The target is an Hpt domain-containing protein from Acidaminococcaceae, possibly just one domain of it: MLSMESLKEYGVKTNEGLARCCNMEAFYFKMITASVNDANFDKLGKALEAKDLKEAFEAAHALKGVAGNLALDPLYDAICEIVEPLRAGEDRDYTEAYKKVTDARDRLIAII

The starting binder is a nanobody (VHH): EVQLVESGGGLVQAGGSLRLSCVASGIIVSKNMMAWYRQPPGNERDWVATIFGDASNYADSVKGRFTVSRDNAKNTLYLQMNSLEPEDTATYYCWDFFTSIWGQGTLVTVSS

Backbone model:
Amino acid sequence: MLSMESLKEYGVKTNEGLARCCNMEAFYFKMITASVNDANFDKLGKALEAKDLKEAFEAAHALKGVAGNLALDPLYDAICEIVEPLRAGEDRDYTEAYKKVTDARDRLIAII
Amino acid sequence: EVQLVESGGGLVQAGGSLRLSCVASGIIVSKNMMAWYRQPPGNERDWVATIFGDASNYADSVKGRFTVSRDNAKNTLYLQMNSLEPEDTATYYCWDFFTSIWGQGTLVTVSS
């Protein structure tokens, strides 16, 4: 179940995220729940499969913003590892980087 | 389509004041949790202030100097910035939590 303790165990900077949500705990949890269902996770995966690096960058960059604003550090860090090569337009194998992103999201889903 | 357009930036001397505006379309500012962020040159975006309903909260570095507010009739978010310091130099962005949409930013330069 989603709680301040489970978020801290996952690695969230809960005090920072809560402060950005005006200390409204229920709203913060609602935004975290919405974040794991963000359409940009699927868009990123599809763009990588199609080797559309511009579309992949845009999706990853949007996810970086959401994860950063909610202080979701493990997810944010995983996204940062994929967003920078995509920004540079590097044509490389993104399978491991994408898996790190989906693994971080899935671990967050497991506590909701 | 949701759009956020920031304005009101400029060059100001230390100790001065500016009011930034963020005009929204496609969302209703009074029904959303809205925030101001800033990106100093060469740095990541930092949270500045959030407003939702009657609640607001501020980063420690701006408390007492900045005030977030809105005008519901104009669907506009404001940031009143007083006692400006050179460290406040940044591009300022508004952010909508529900849609995860950023504005394009407005530059504030504070000279010593």
């Amino acid at each position: 179940m989603l709680s301040m303790e489970s978020l801290k165990e996952y690695g969230v900077k809960t005090n920072e995220g809560l402060a950005r949500c005006c200390n409204m705990e229920a709203f913060y949890f609602k935004m975290i729940t919405a974040s794991v269902n963000d359409a940009n996770f699927d868009k990123l995966g599809k763009a990588l499969e199609a080797k559309d690096l511009k579309e992949a960058f845009e999706a990853a960059h949007a996810l970086k913003g959401v994860a950063g604003n909610l202080a979701l550090d493990p997810l944010y860090d995983a996204i940062c590892e994929i967003v920078e090569p995509l920004r540079a337009g590097e044509d490389r194998d993104y399978t491991e980087a994408y898996k790190k992103v989906t693994d971080a999201r899935d671990r967050l889903i497991a506590i909701i | 389509e949701v759009q956020l357009v920031e304005s009101g930036g400029g060059l100001v001397q230390a100790g001065g004041s500016l009011r930034l505006s963020c005009v929204a379309s496609g969302i209703i500012v009074s029904k959303n949790m809205m925030a101001w962020y800033r990106q100093p040159p060469g740095n990541e975006r930092d949270w500045v202030a959030t407003i939702f309903g009657d609640a607001s909260n501020y980063a420690d570095s701006v408390k007492g100097r900045f005030t977030v507010s809105r005008d519901n009739a104009k669907n506009t978010l404001y940031l009143q910035m007083n006692s400006l310091e050179p460290e406040d130099t940044a591009t300022y962005y508004c952010w909508d939590f529900f849609t995860s949409i950023w504005g394009q930013g407005t530059l504030v330069t504070v000279s010593s």

Residues are numbered sequentially along each chain, rather than by an antibody scheme. Every structure here is computed, and every effect on binding is a model's estimate rather than a measurement.

The site has two parts. In one, the target's helical A19, R20 and C21 lead through a loop (C22, N23, M24) to helical F27 and M31. The binder covers this largely nonpolar patch with M33 from CDR1, F52 and A55 from CDR2, F97 and F98 from CDR3, and framework W47. Its CDR2 residues T50 and N57 hydrogen-bond to the target's backbone at R20 and A19, respectively.

The other part is a helical stretch around target N69. Binder Y37 hydrogen-bonds to N69, the binder's W95 and W102 rest against it, and binder E44 forms a salt bridge with target K64.

## Design 1: F52W

F52W, in CDR2, underperforms the starting design in silico. The phenylalanine lies against target M24, while the tryptophan keeps that contact and also reaches target F27. The extra reach brings no net benefit, perhaps because the larger ring fits less comfortably, so F52 stays.

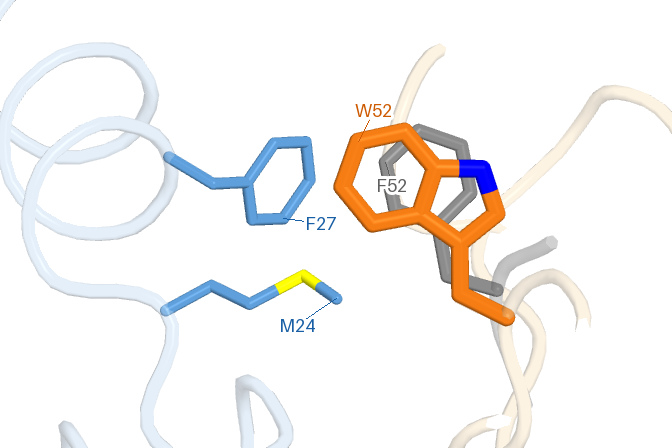
F52W beside target M24 and F27, with the old side chain in gray, the new one in orange and target residues in blue. Only one of the repeated predictions is pictured each time, with dashes for its possible hydrogen bonds; the text follows the consensus of the predictions, so the two can differ.

## Design 2: A55G and F98A

Combining A55G in CDR2 with F98A in CDR3 is computed to be unfavorable. Glycine only grazes target C22, where alanine sat snugly, and A98 loses the ring's contacts with target F27 and M31. Elsewhere, binder E44 gains a hydrogen bond to target Y76, and binder W95 meets target V66. The lost packing may outweigh these gains, though neither change can be blamed alone.

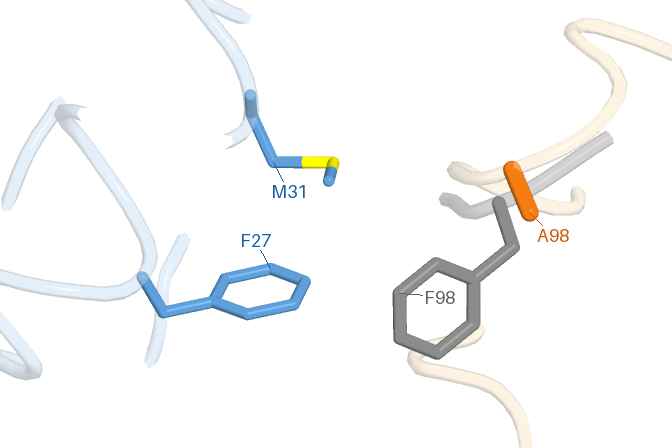
F98A with target F27 and M31.

## Design 3: S56D and F98D

With S56D in CDR2 and F98D in CDR3, the design ranks about level with the start, which remains the best design so far. Position 56 skims target C22 either way, while D98 largely gives up the packing against target F27 and M31. This suggests that an aromatic ring at 98 is dispensable, although the two changes could be offsetting each other.

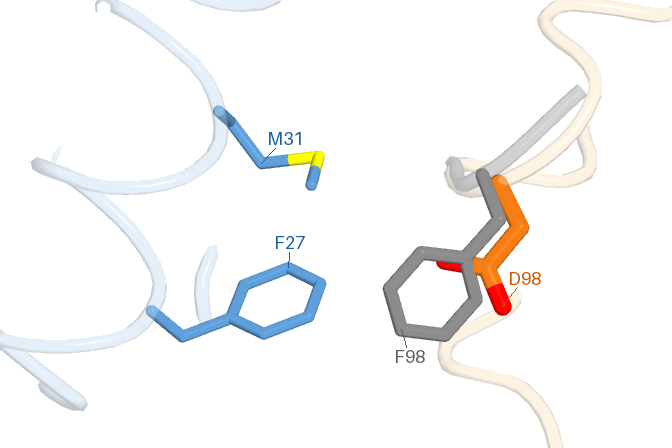
F98D with target F27 and M31.

## Design 4: S100K

S100K, in CDR3, is computed to be roughly neutral and is not kept. Serine just brushes target V66, whereas lysine lies against it and forms a salt bridge with target D38. Meanwhile, binder F98 loses contact with target F27 and M31, so a gain in one part of the loop may be paid for in another.

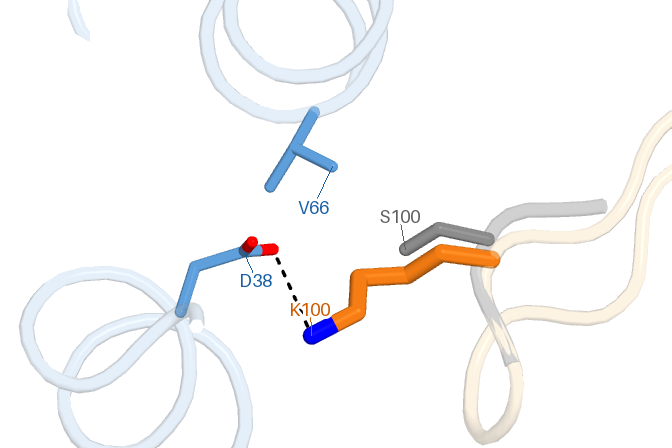
S100K with target D38 and V66.

## Design 5: M33T

M33T, in CDR1, ranks far worse than the start. Methionine nestles against target C21 and F27, but with threonine the binder can no longer be placed reliably on the target. A short, branched, polar side chain probably cannot fill the space that the long, flexible methionine occupies.

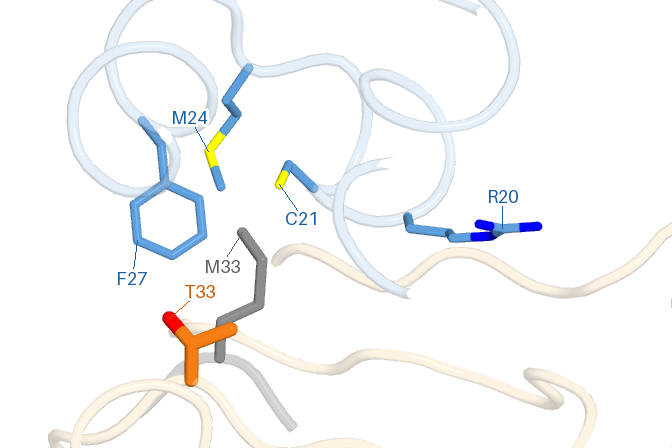
M33T with target R20, C21, M24 and F27.

## Design 6: N57I

The CDR2 change N57I is expected to hurt badly. Asparagine hydrogen-bonds to the backbone of target A19 and leans on target C22. The variant's modelled complex is too uncertain for new contacts to be read, but isoleucine's side chain cannot form that hydrogen bond, which is a plausible cause.

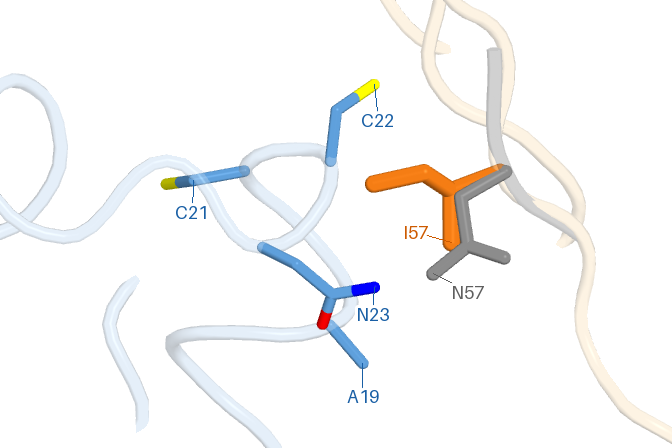
N57I laid onto the earlier design's pose, with target A19, C21, C22 and N23.

## Design 7: M33F and S100G

Together, M33F in CDR1 and S100G in CDR3 underperform the start by a wide margin in silico. They replace the methionine against target C21 and F27 and the serine near target V66, and no dependable binding arrangement emerges. A rigid ring may not fit where methionine does, or glycine may loosen CDR3. This design cannot separate the two.

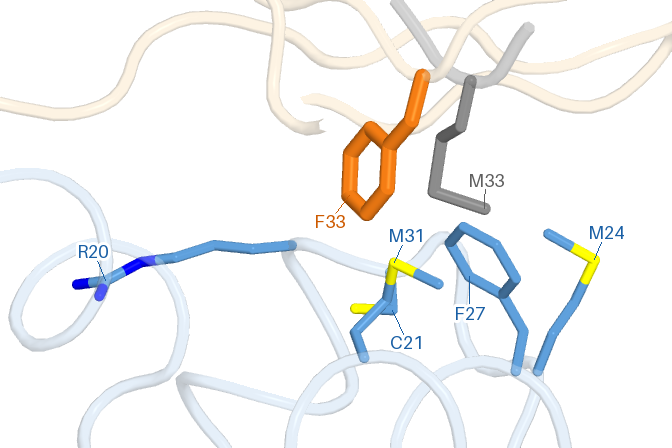
M33F with target R20, C21, M24, F27 and M31.

## Design 8: F52L and F98W

Pairing F52L in CDR2 with F98W in CDR3 ranks worse than the start. Position 52 shifts from target M24 to target F27, while W98 keeps target M31 but loses F27. Binder F97 also leaves target F27, and binder W95 picks up target V66. The side chains stay hydrophobic, so the cost may lie in their rearranged fit.

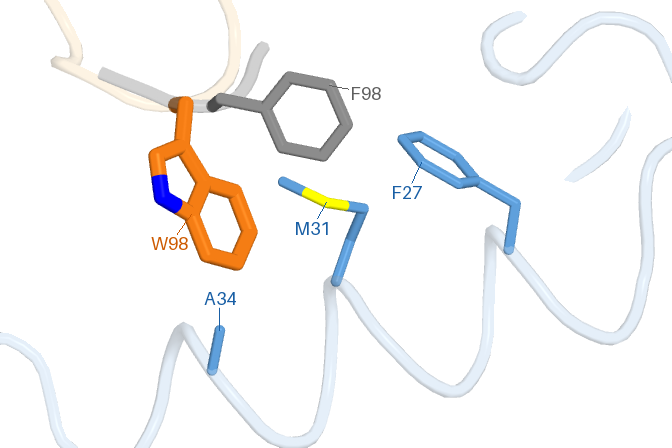
F98W with target F27, M31 and A34.

## Design 9: M33W and N57S

M33W in CDR1 plus N57S in CDR2 is computed to be strongly unfavorable, and the binder's placement becomes uncertain. Tryptophan may be too bulky for methionine's spot against target C21 and F27, and serine may be too short to reach the backbone of target A19 as asparagine does. Either could account for the result.

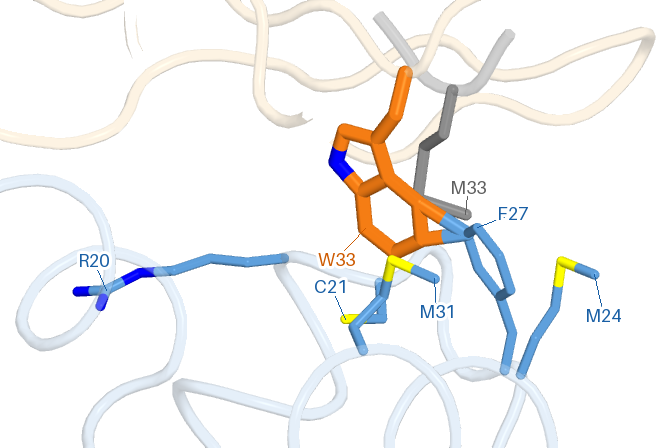
M33W with target R20, C21, M24, F27 and M31.

## Design 10: N32H

N32H, in CDR1, outperforms the start in silico. Neither asparagine nor histidine makes a lasting contact with the target, so direct contacts do not explain the gain. One possibility is an effect on the shape of the loop that carries binder M33. This becomes the best design so far, and N32H is carried forward.

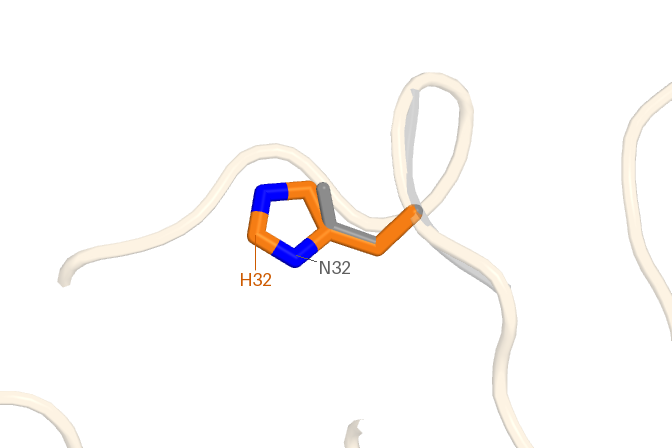
N32H, with no target residue close enough to be drawn.

## Design 11: F52L

Added to the N32H design, F52L is expected to hurt. In that design the CDR2 phenylalanine touches both M24 and F27 of the target. Leucine keeps only M24, and binder F97 loses its contacts with target C21 and F27. Since tryptophan also ranks worse here, phenylalanine's size and flat shape seem to suit the position, and it stays.

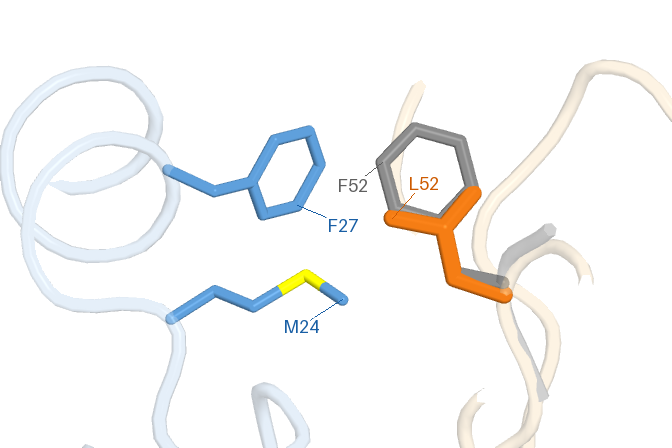
F52L with target M24 and F27.

## Design 12: W95M and F97T

The CDR3 changes W95M and F97T together rank far worse than the best design so far. Binder W95 rests on target V66 and N69, and binder F97 on target C21 and F27. Without these rings, the prediction yields no trustworthy complex. Losing broad aromatic surfaces across both parts of the site is a likely reason, though each change's share is unknown.

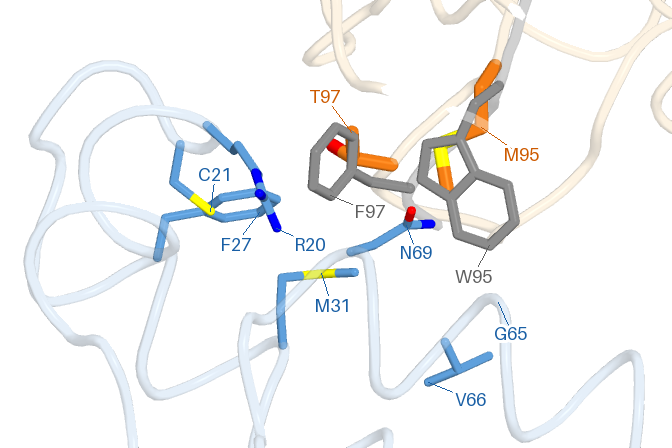
W95M and F97T with target R20, C21, F27, M31, G65, V66 and N69.

## Design 13: S100D

S100D, in CDR3, is computed to be highly unfavorable relative to the N32H design. Serine makes only glancing contact with target V66, yet aspartate leaves the binder's position unresolved. Lysine at this position reaches target D38, so repulsion between like charges is a reasonable guess.

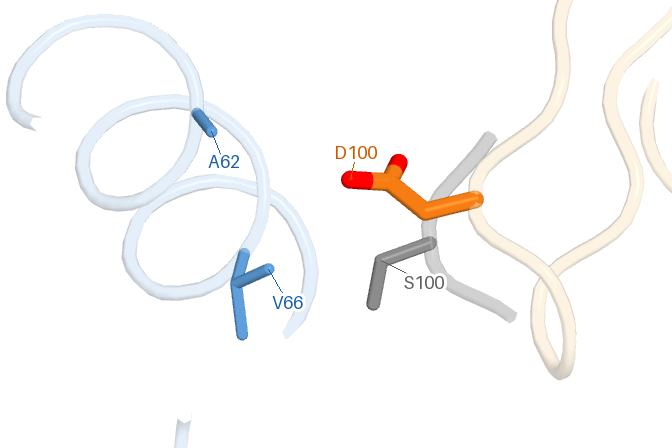
S100D with target A62 and V66.

## Design 14: A55W

In silico, A55W in CDR2 greatly underperforms the best design so far. Both alanine and tryptophan sit against target C22, so the contacts alone offer no explanation. There may be too little room beside the target's loop for so large a ring.

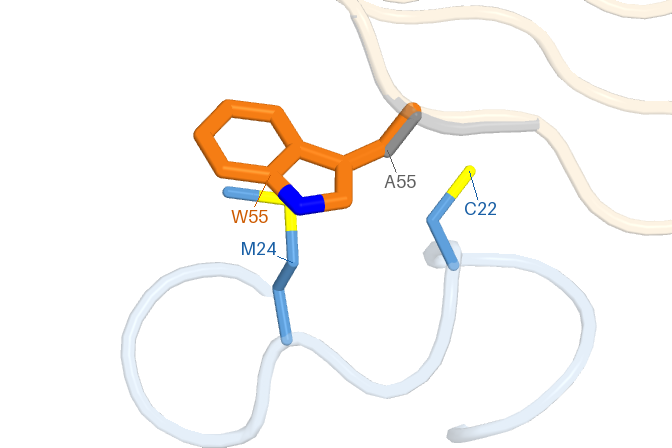
A55W with target C22 and M24.

## Design 15: F98Q

F98Q, in CDR3, ranks better than the N32H design. Glutamine lies against target F27 and M31, just as phenylalanine does, so the contacts do not reveal why. Its flexible stem may preserve the packing that alanine and aspartate give up, while its amide tip tolerates water better than a ring. F98Q joins N32H in the best design so far.

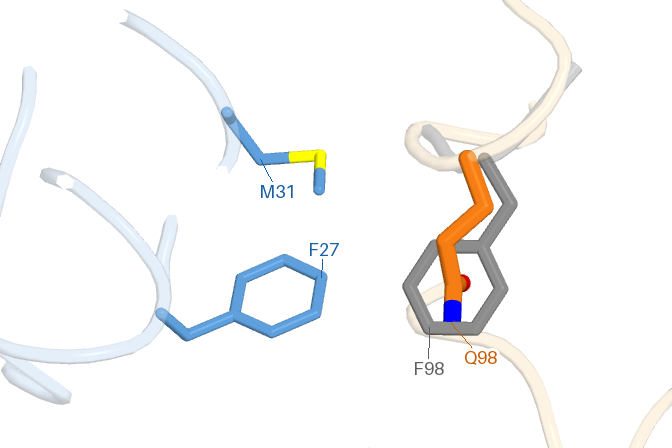
F98Q with target F27 and M31.

## Design 16: T50S and T99S

Adding T50S in CDR2 and T99S in CDR3 is computed to be favorable, and both are kept. S50 retains the hydrogen bond to the backbone of target R20 but sheds threonine's packing against target R20 and C22. Position 99 has no persistent target contact before or after.

Elsewhere, binder M33 gains target C22 and binder F97 gains target N69, while binder F52 leaves target F27 and binder A55 leaves target C22. Removing a methyl group from each threonine may let the interface settle differently, but neither change can take the credit alone.

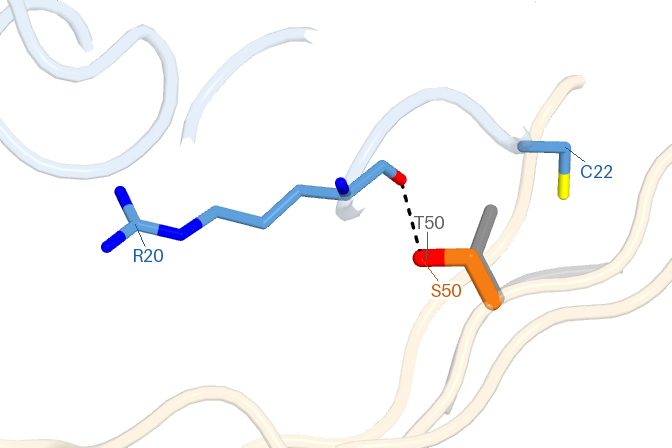
T50S with target R20 and C22.

## The final design

The best design overall carries N32H, T50S, F98Q and T99S. It ranks far better than the start, and its interface is predicted with confidence.

Its sequence is: EVQLVESGGGLVQAGGSLRLSCVASGIIVSKHMMAWYRQPPGNERDWVASIFGDASNYADSVKGRFTVSRDNAKNTLYLQMNSLEPEDTATYYCWDFQSSIWGQGTLVTVSS

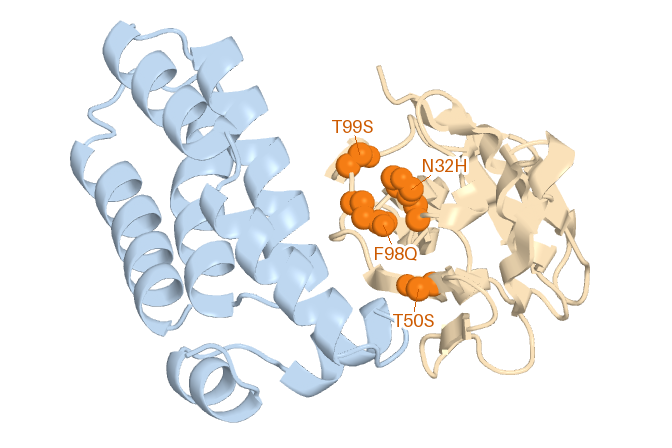
The whole final complex, with the target in pale blue, the binder in pale orange and side chains that differ from the start as orange spheres.

## What this target wants

The predictions favor a closely fitted hydrophobic surface over the target's C21, C22, M24 and F27, supplied by a flexible methionine at binder position 33 and phenylalanines at 52 and 97. Beside it, they favor small polar side chains that hydrogen-bond to the target's backbone: binder N57 to target A19, and binder S50 to target R20. At binder position 98, facing target F27 and M31, glutamine is preferred to phenylalanine. Histidine is favored at binder position 32 despite making no steady contact.

Around target N69, the modelled interface uses the binder's aromatic Y37, W95, F97 and W102. Binder E44 pairs with target K64, and binder W47 covers target A19 and R20. The framework positions among these are never varied, so their value is inferred from contacts alone.

The predictions argue against threonine at binder position 33, isoleucine at 57, leucine or tryptophan at 52, tryptophan at 55 and aspartate at 100. Aromatic rings at 33 and the joint loss of the rings at 95 and 97 also look risky, though that evidence comes only from paired changes. Across this site, side chains that fit the available space and preserve the backbone hydrogen bonds appear to count for more than added bulk.